Engineer: The target is a DNA packaging protein from Eubacteriales: MIITLEEAKNLLRVDFEEDNGLIQTLINTIPQYLENKTGRPWDTDVINPLVKTLAGFLLKSWYDGSTPQLEKTIENIIATLTPMAR

The starting nanobody, numbered sequentially along its chain, is: QVQLVESGGGLVQTGGSLRLSCAASGRNASRFNMGWFRQAPGKEREFVSSISRDGSSTFYANSVKGRFTISRDNAKNTVYLQMNSLKAEDTAVYYCAATSVLMGLITDEKYYFYWGQGTQVTVSS

This is the structural model for those sequences.
Amino acid sequence: MIITLEEAKNLLRVDFEEDNGLIQTLINTIPQYLENKTGRPWDTDVINPLVKTLAGFLLKSWYDGSTPQLEKTIENIIATLTPMAR
Amino acid sequence: QVQLVESGGGLVQTGGSLRLSCAASGRNASRFNMGWFRQAPGKEREFVSSISRDGSSTFYANSVKGRFTISRDNAKNTVYLQMNSLKAEDTAVYYCAATSVLMGLITDEKYYFYWGQGTQVTVSS
């Protein structure tokens, strides 16, 4: 598990429960999204701290909508991870 | 949190036209790529069309190309689907949905995170 529901809700600043199902769906989407973008899984062993940071930015972009700065930050981190993938 | 409400559905004759609207509200509603999906009775929901956040890019399912036009007015937080040359096969509940710009104009419904309740379109001969 890259990020927990509790961690996701804290970084999204969500203190109500109505969106738990949606946020959990977003959390469950992260592993496949990252594997599609990088060509390898990132959730099978010890979680790379950079991957956990990226998951937080992805959740913020997916839940709150993206800004150009957030989009660039996410693209840069993915580009950093891609040489580490096979 | 984004809320989507579709409108403009109804009964129309084959060859006719209809314009659907999707009003988006809530925090940061204007920050999303948007799409239209449809579900006919007894069938799986299928992609119809999508549009980028700024309206500069669009994509269409092959079955609707040339007949349907997606557009948006970000001052009103509204997405439109202009449906022309309607066929009986277009009869379905039409859903508006929102996704991240990071997904592009993706067609897979599992990557759309906010959904409206749907509006019925019925095309009669």
């Amino acid at each position: 598990m890259i990020i927990t529901l509790e961690e996701a809700k804290n970084l999204l600043r969500v203190d109500f429960e109505e969106d738990n199902g949606l946020i959990q769906t977003l959390i469950n989407t992260i592993p496949q999204y990252l594997e599609n973008k990088t060509g390898r899984p990132w959730d099978t062993d010890v979680i790379n701290p950079l991957v956990k940071t990226l998951a937080g930015f992805l959740l913020k972009s997916w839940y709150d909508g993206s800004t150009p700065q957030l989009e660039k930050t996410i693209e840069n981190i993915i580009a950093t991870l891609t040489p580490m993938a096979r | 949190q984004v809320q989507l409400v579709e409108s403009g559905g109804g009964l129309v004759q084959t060859g006719g036209s209809l314009r659907l609207s999707c009003a988006a509200s809530g925090r940061n509603a204007s920050r999303f790529n948007m799409g239209w999906f449809r579900q006919a009775p007894g069938k799986e929901r299928e992609f119809v069309s999508s549009i980028s956040r700024d309206g500069s890019s669009t994509f269409y399912a092959n079955s609707v190309k040339g007949r349907f036009t997606i557009s948006r007015d970000n001052a009103k937080n509204t997405v439109y689907l202009q449906m022309n040359s309607l066929k009986a096969e277009d009869t379905a509940v039409y859903y508006c949905a929102a996704t991240s710009v990071l997904m592009g104009l993706i067609t897979d419904e599992k990557y759309y995170f906010y959904w409206g309740q749907g509006t019925q379109v019925t095309v009669s001969s």

Analyst: The structures are computed rather than measured, so every effect on binding is a prediction.

Engineer: The first round makes two replacements in the binder, R53W in CDR2 and L102D in CDR3. What do they change?

Analyst: R53 starts with a salt bridge to target E71 and a hydrogen bond to the S66 backbone, while L102 rests against target E71 and I74. The pair is predicted to stabilize the complex and becomes the running best. W53 lies against P68 and hydrogen-bonds to E71. D102 hydrogen-bonds to Y33 and pairs with K37, suggesting that this site welcomes a polar group, though neither replacement can be credited alone.

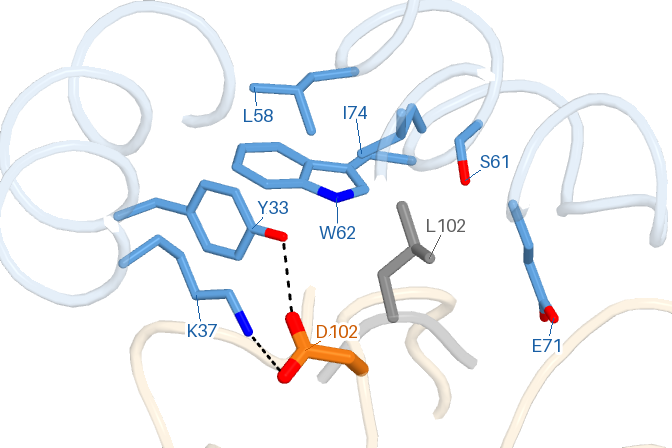
L102D beside target Y33, K37, E71 and I74, with the old side chain gray, the new one orange and target residues blue. Dashes in these pictures mark polar contacts in a single prediction; the description keeps to bonds found in a majority of the models.

Engineer: What about S100G in CDR3?

Analyst: The serine hydrogen-bonds to target S61 and the backbones of S61 and W62, and touches G65 and S66. The predicted effect is positive, so G100 is kept. Glycine only grazes W62, but binder D102 gains a hydrogen bond to S61, and binder Q1 a backbone bond with Y63. Removing the side chain may let the loop settle differently.

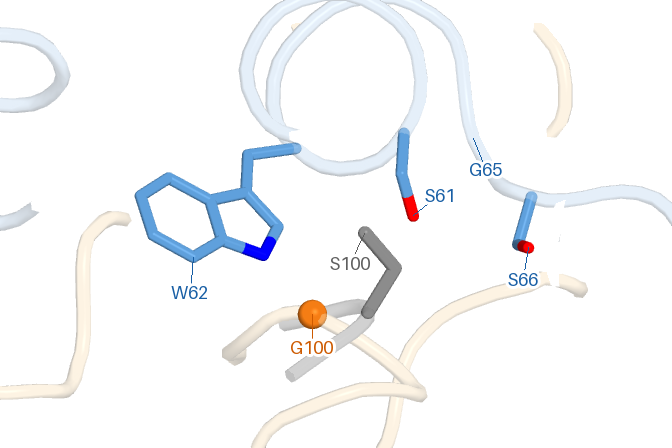
S100G with target S61, W62, G65 and S66.

Engineer: Next is F113L, also in CDR3.

Analyst: F113 sits against target L26, T29 and W62. Leucine is predicted to weaken binding sharply, and is dropped. No reliable bound arrangement emerges, so I can only infer that this largely hydrophobic patch needs the broad aromatic ring.

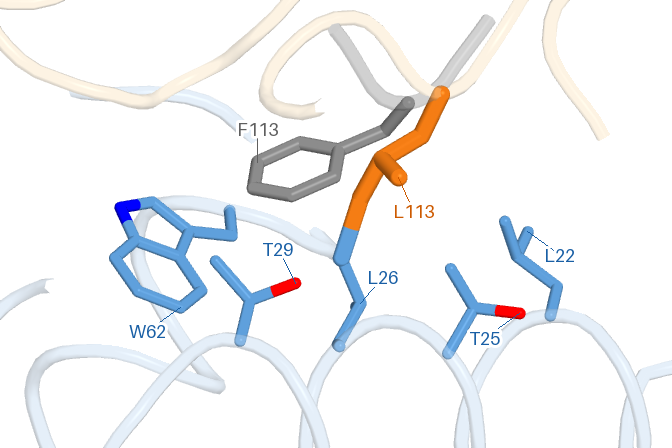
F113L with target L22, L26, T29 and W62.

Engineer: And reversing a charge with D102R?

Analyst: D102 now touches target Y33 and I74, hydrogen-bonding to S61 and, through its own backbone, to Y33. Arginine is predicted to destabilize the complex severely, so aspartate stays. The variant's placement is uncertain, but its long, positive side chain may not fit where a short one bonds.

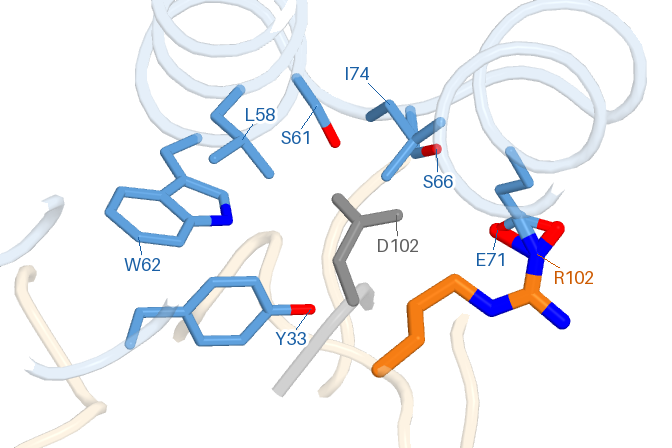
D102R with target Y33, S61, W62, E71 and I74.

Engineer: How do N28S and F32L fare together in CDR1?

Analyst: N28 hydrogen-bonds to the backbone of target D64, and binder F32 lies against W62 and G65. The predicted effect is strongly negative, and neither is kept. The model cannot dock this variant confidently. Serine might fall short of D64, or leucine might cover less surface than the ring.

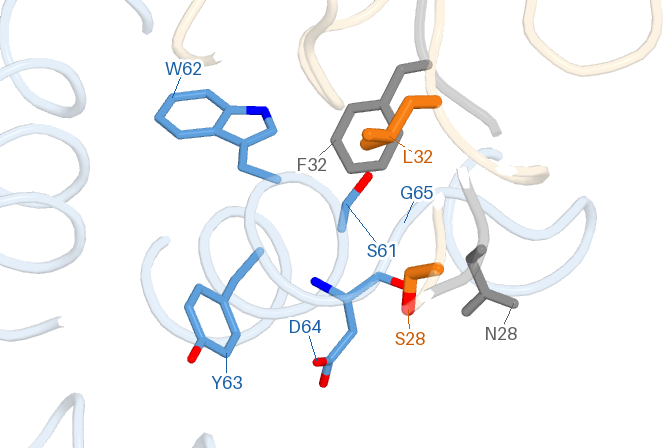
N28S and F32L with target W62, Y63, D64 and G65.

Engineer: This round combines V101P and D102L in CDR3.

Analyst: V101 touches target E71, while D102 has its bonds to Y33 and S61 and its contact with I74. Binding is predicted to weaken greatly, leaving the running best unchanged. There is no trustworthy geometry to inspect. Proline restricts the backbone and leucine has no side-chain hydrogen bonding, so either could be responsible.

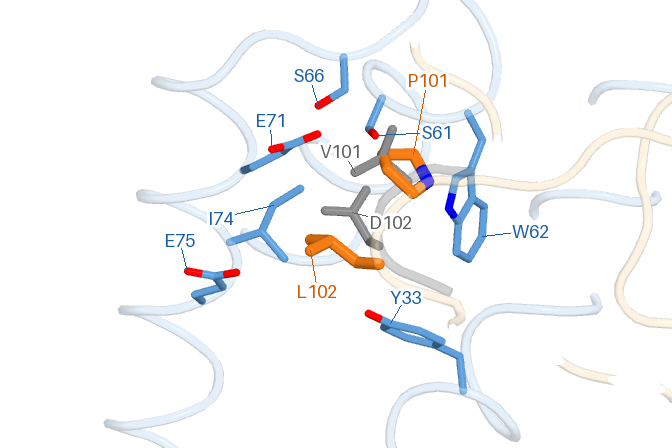
V101P and D102L with target Y33, S61, E71 and I74.

Engineer: What does R31S do in CDR1?

Analyst: The arginine only brushes the target loop from G65 to P68. Serine is predicted to strengthen binding and joins the running best. It nestles against G65, while binder D102 gains a hydrogen bond to Y33 and contact with W62. A small residue probably suits this loop better than a long, flexible one making little contact.

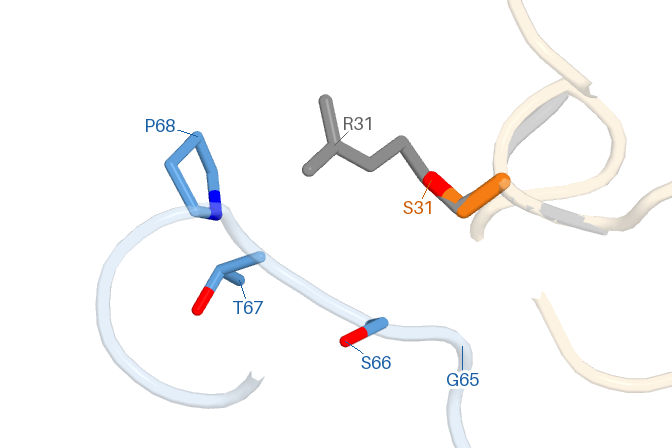
R31S with target G65, S66, T67 and P68.

Engineer: Suppose N28Q comes with D102Q.

Analyst: N28 bonds to the target's D64 backbone. D102 touches and hydrogen-bonds to Y33 and W62, but sits near the like charge of E71. The pair is predicted to destabilize the complex substantially and is discarded. The binding arrangement is unresolved. Both side chains grow by a carbon, which might misplace their polar ends at either site.

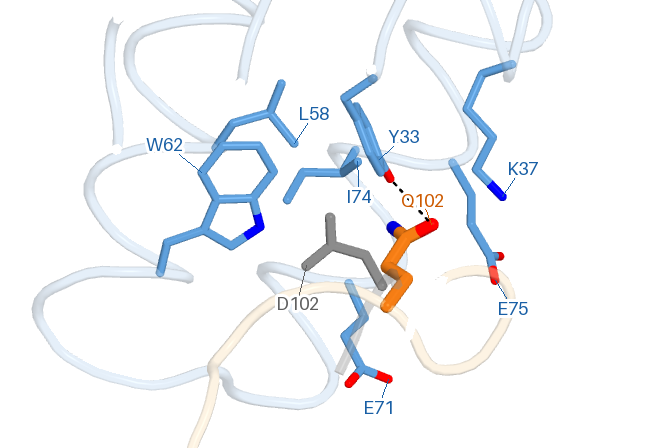
D102Q with target Y33, K37, W62 and E71.

Engineer: What happens with A29F in CDR1?

Analyst: Binder A29 has no lasting contact with the target. The predicted effect is very negative, so alanine remains. Phenylalanine finds no steady partner either, and binder V101 loses a contact with target S66. Those contacts hardly explain so large an effect; perhaps the bulk distorts CDR1.

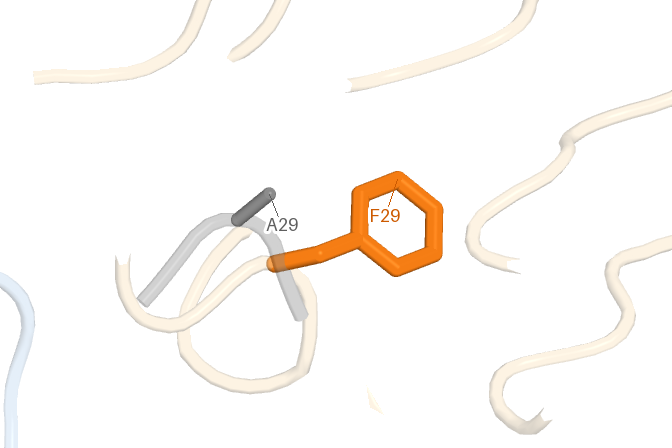
A29F, with no target residue close enough to be drawn.

Engineer: Now take D102N with Y111W, both in CDR3.

Analyst: D102 bonds to target Y33 and W62, close to the negative E71. Y111 touches target T29 and hydrogen-bonds to N36. Together the replacements are predicted to stabilize the complex, and both carry forward. N102 hydrogen-bonds to S61, W62 and E71, and through its backbone to Y33. W111 gives up the N36 bond but spreads across T29, Q32 and Y33. A neutral amide plausibly turns repulsion from E71 into a bond, and the larger ring covers more helix, but their contributions cannot be separated.

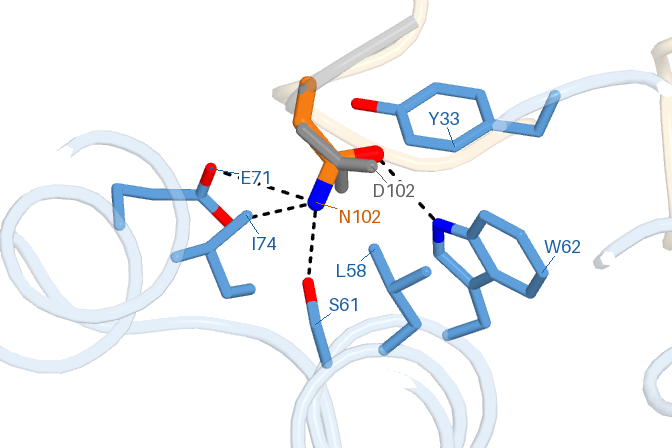
D102N with target Y33, S61, W62 and E71.

Engineer: How about Y114L in CDR3?

Analyst: Y114 leans on target L22 and hydrogen-bonds to the W62 backbone. Leucine is predicted to weaken binding markedly, so tyrosine stays. L114 still touches L22, but the hydrogen bond disappears, as do binder Q1's contacts with Y63. Hydrophobic contact alone seems insufficient here.

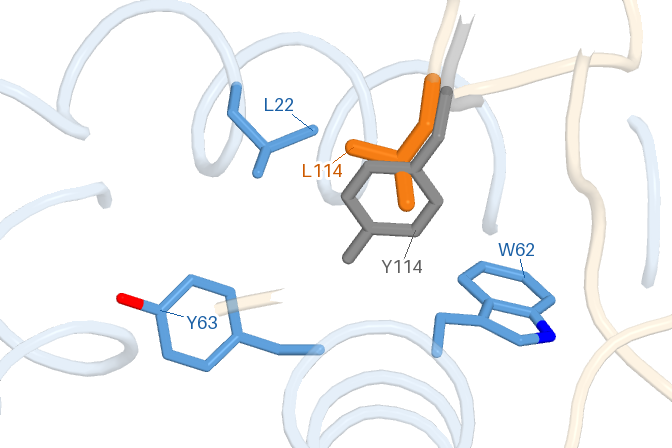
Y114L with target L22, W62 and Y63.

Engineer: What follows from N102R and W111P?

Analyst: N102 bonds to target Y33, S61, W62 and E71, and W111 covers T29, Q32 and Y33. The predicted effect is heavily negative, and both are rejected. The model gives no dependable complex. Arginine has already fared poorly at 102 on its own, and proline would remove the aromatic surface while possibly bending the loop.

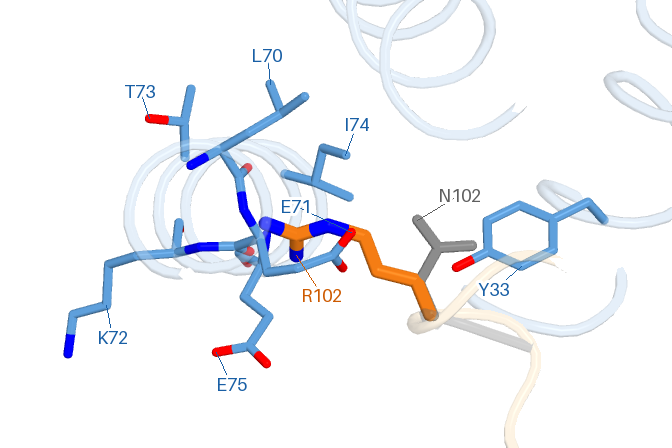
N102R laid onto the earlier design's pose, with target Y33, E71 and I74.

Engineer: Consider N28L in CDR1 with V101I in CDR3.

Analyst: N28 bonds to the target's D64 backbone and touches G65, while V101 meets E71. The pair is predicted to destabilize the complex and is not kept. I101 still touches E71, but L28 has no steady contact. Binder R27 picks up a bond to the D64 backbone, yet binder Q1 and S31 lose their bonds to Y63 and S66. A looser grip on this target loop is a plausible cause, though isoleucine may contribute.

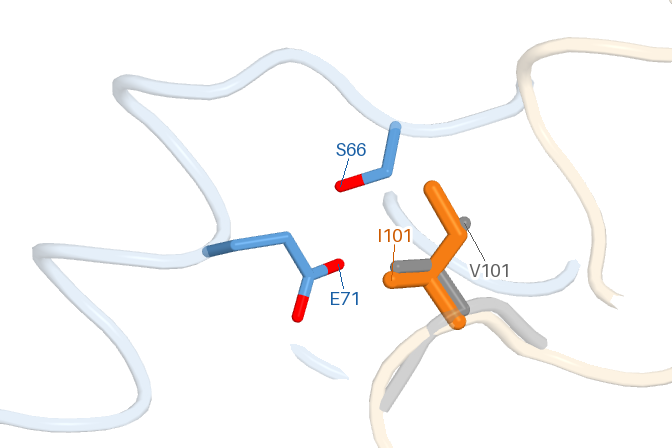
V101I with target S66 and E71.

Engineer: And R27I in CDR1 alongside W111Y?

Analyst: R27 just skims target D64, whereas W111 lies across T29, Q32 and Y33. Binding is predicted to weaken considerably, so the running best stands. With the variant's position in doubt, the cause could be the smaller ring at 111, the lost charge near D64, or both.

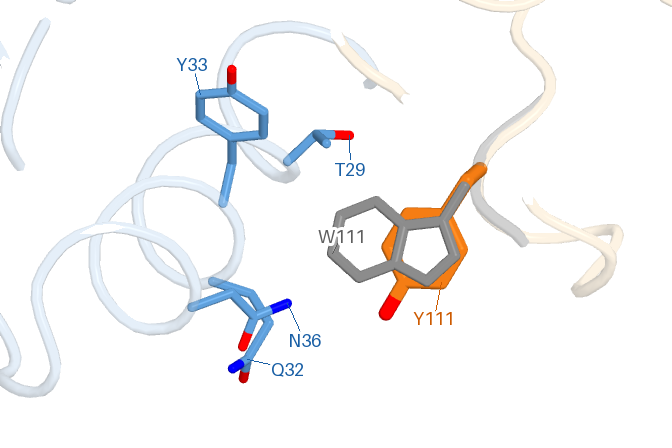
W111Y laid onto the earlier design's pose, with target T29, Q32, Y33 and N36.

Engineer: What does R27V do alone?

Analyst: Again the arginine has only a glancing contact with target D64. The predicted effect is strongly negative, and R27 is retained. No convincing docking results, and so slight a contact explains little. Arginine may offer attraction to D64, or branched hydrophobic residues may disturb CDR1. Either would also fit R27I, so the previous round cannot be blamed on tyrosine.

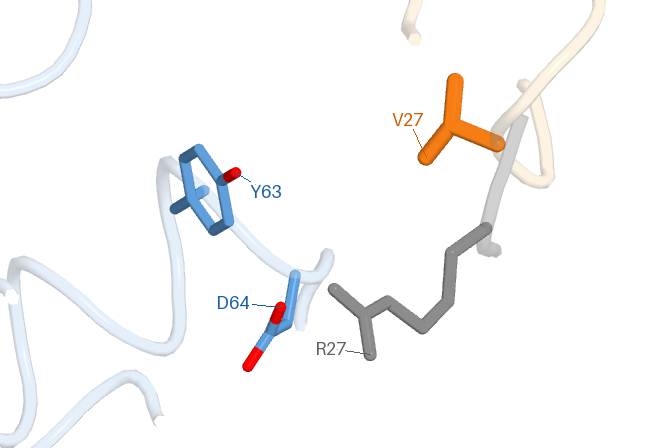
R27V laid onto the earlier design's pose, with target Y63 and D64.

Engineer: What about V101M?

Analyst: Binder V101 rests against target E71. Methionine is predicted to strengthen binding and enters the running best. It keeps that contact and also reaches S66, probably because its longer, unbranched chain can span the two.

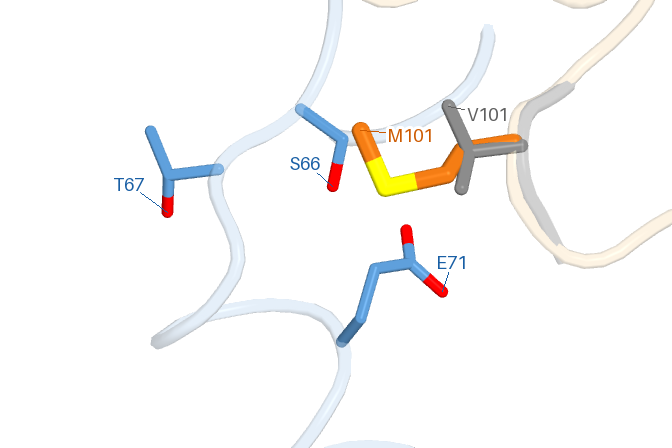
V101M with target S66, T67 and E71.

Engineer: Which design comes out best overall?

Analyst: The one carrying R31S, R53W, S100G, V101M, L102N and Y111W. It is predicted to bind far better than the start, with a confidently modeled interface.

Its sequence is: QVQLVESGGGLVQTGGSLRLSCAASGRNASSFNMGWFRQAPGKEREFVSSISWDGSSTFYANSVKGRFTISRDNAKNTVYLQMNSLKAEDTAVYYCAATGMNMGLITDEKWYFYWGQGTQVTVSS

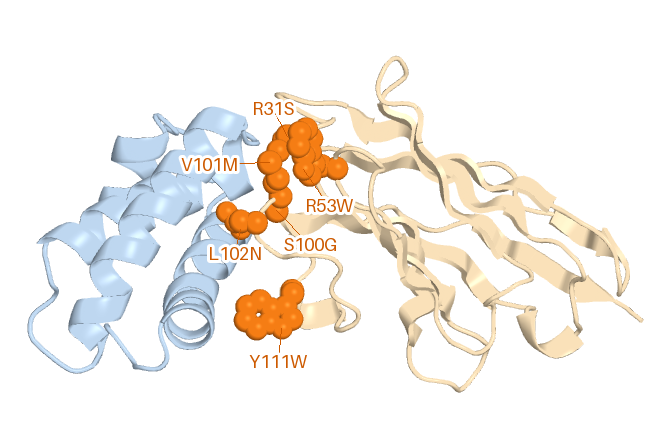
The whole final complex, with the target pale blue, the binder pale orange and side chains that differ from the start as orange spheres.

Engineer: So what does this target want from a binder?

Analyst: The predictions favor aromatic CDR3 residues against its helices: F113 on target L26, T29 and W62, and Y114 on L22 with a bond to the W62 backbone. W111 covers T29 and Q32, though its benefit is never isolated. Binder 102 appears to suit a short polar side chain, with asparagine linking target Y33, W62 and E71. Beside it, the predictions favor glycine at 100 and methionine at 101, while M103 rests on Y33 and W62. W53 is carried along but has no steady contact in the final model.

Along the target's D64 to S66 stretch, they favor a small serine at binder 31 and keeping R27. N28 bonds to the backbone there and F32 touches G65, though both are changed only in pairs. Binder Q1 adds bonds to target D19 and Y63.

The clearest things to avoid, by these predictions, are leucine at binder 113 or 114, arginine at 102, valine at 27 and a bulky ring at 29. The CDR3 prolines and glutamine at 102 also appear in poorly faring designs, but only alongside another replacement.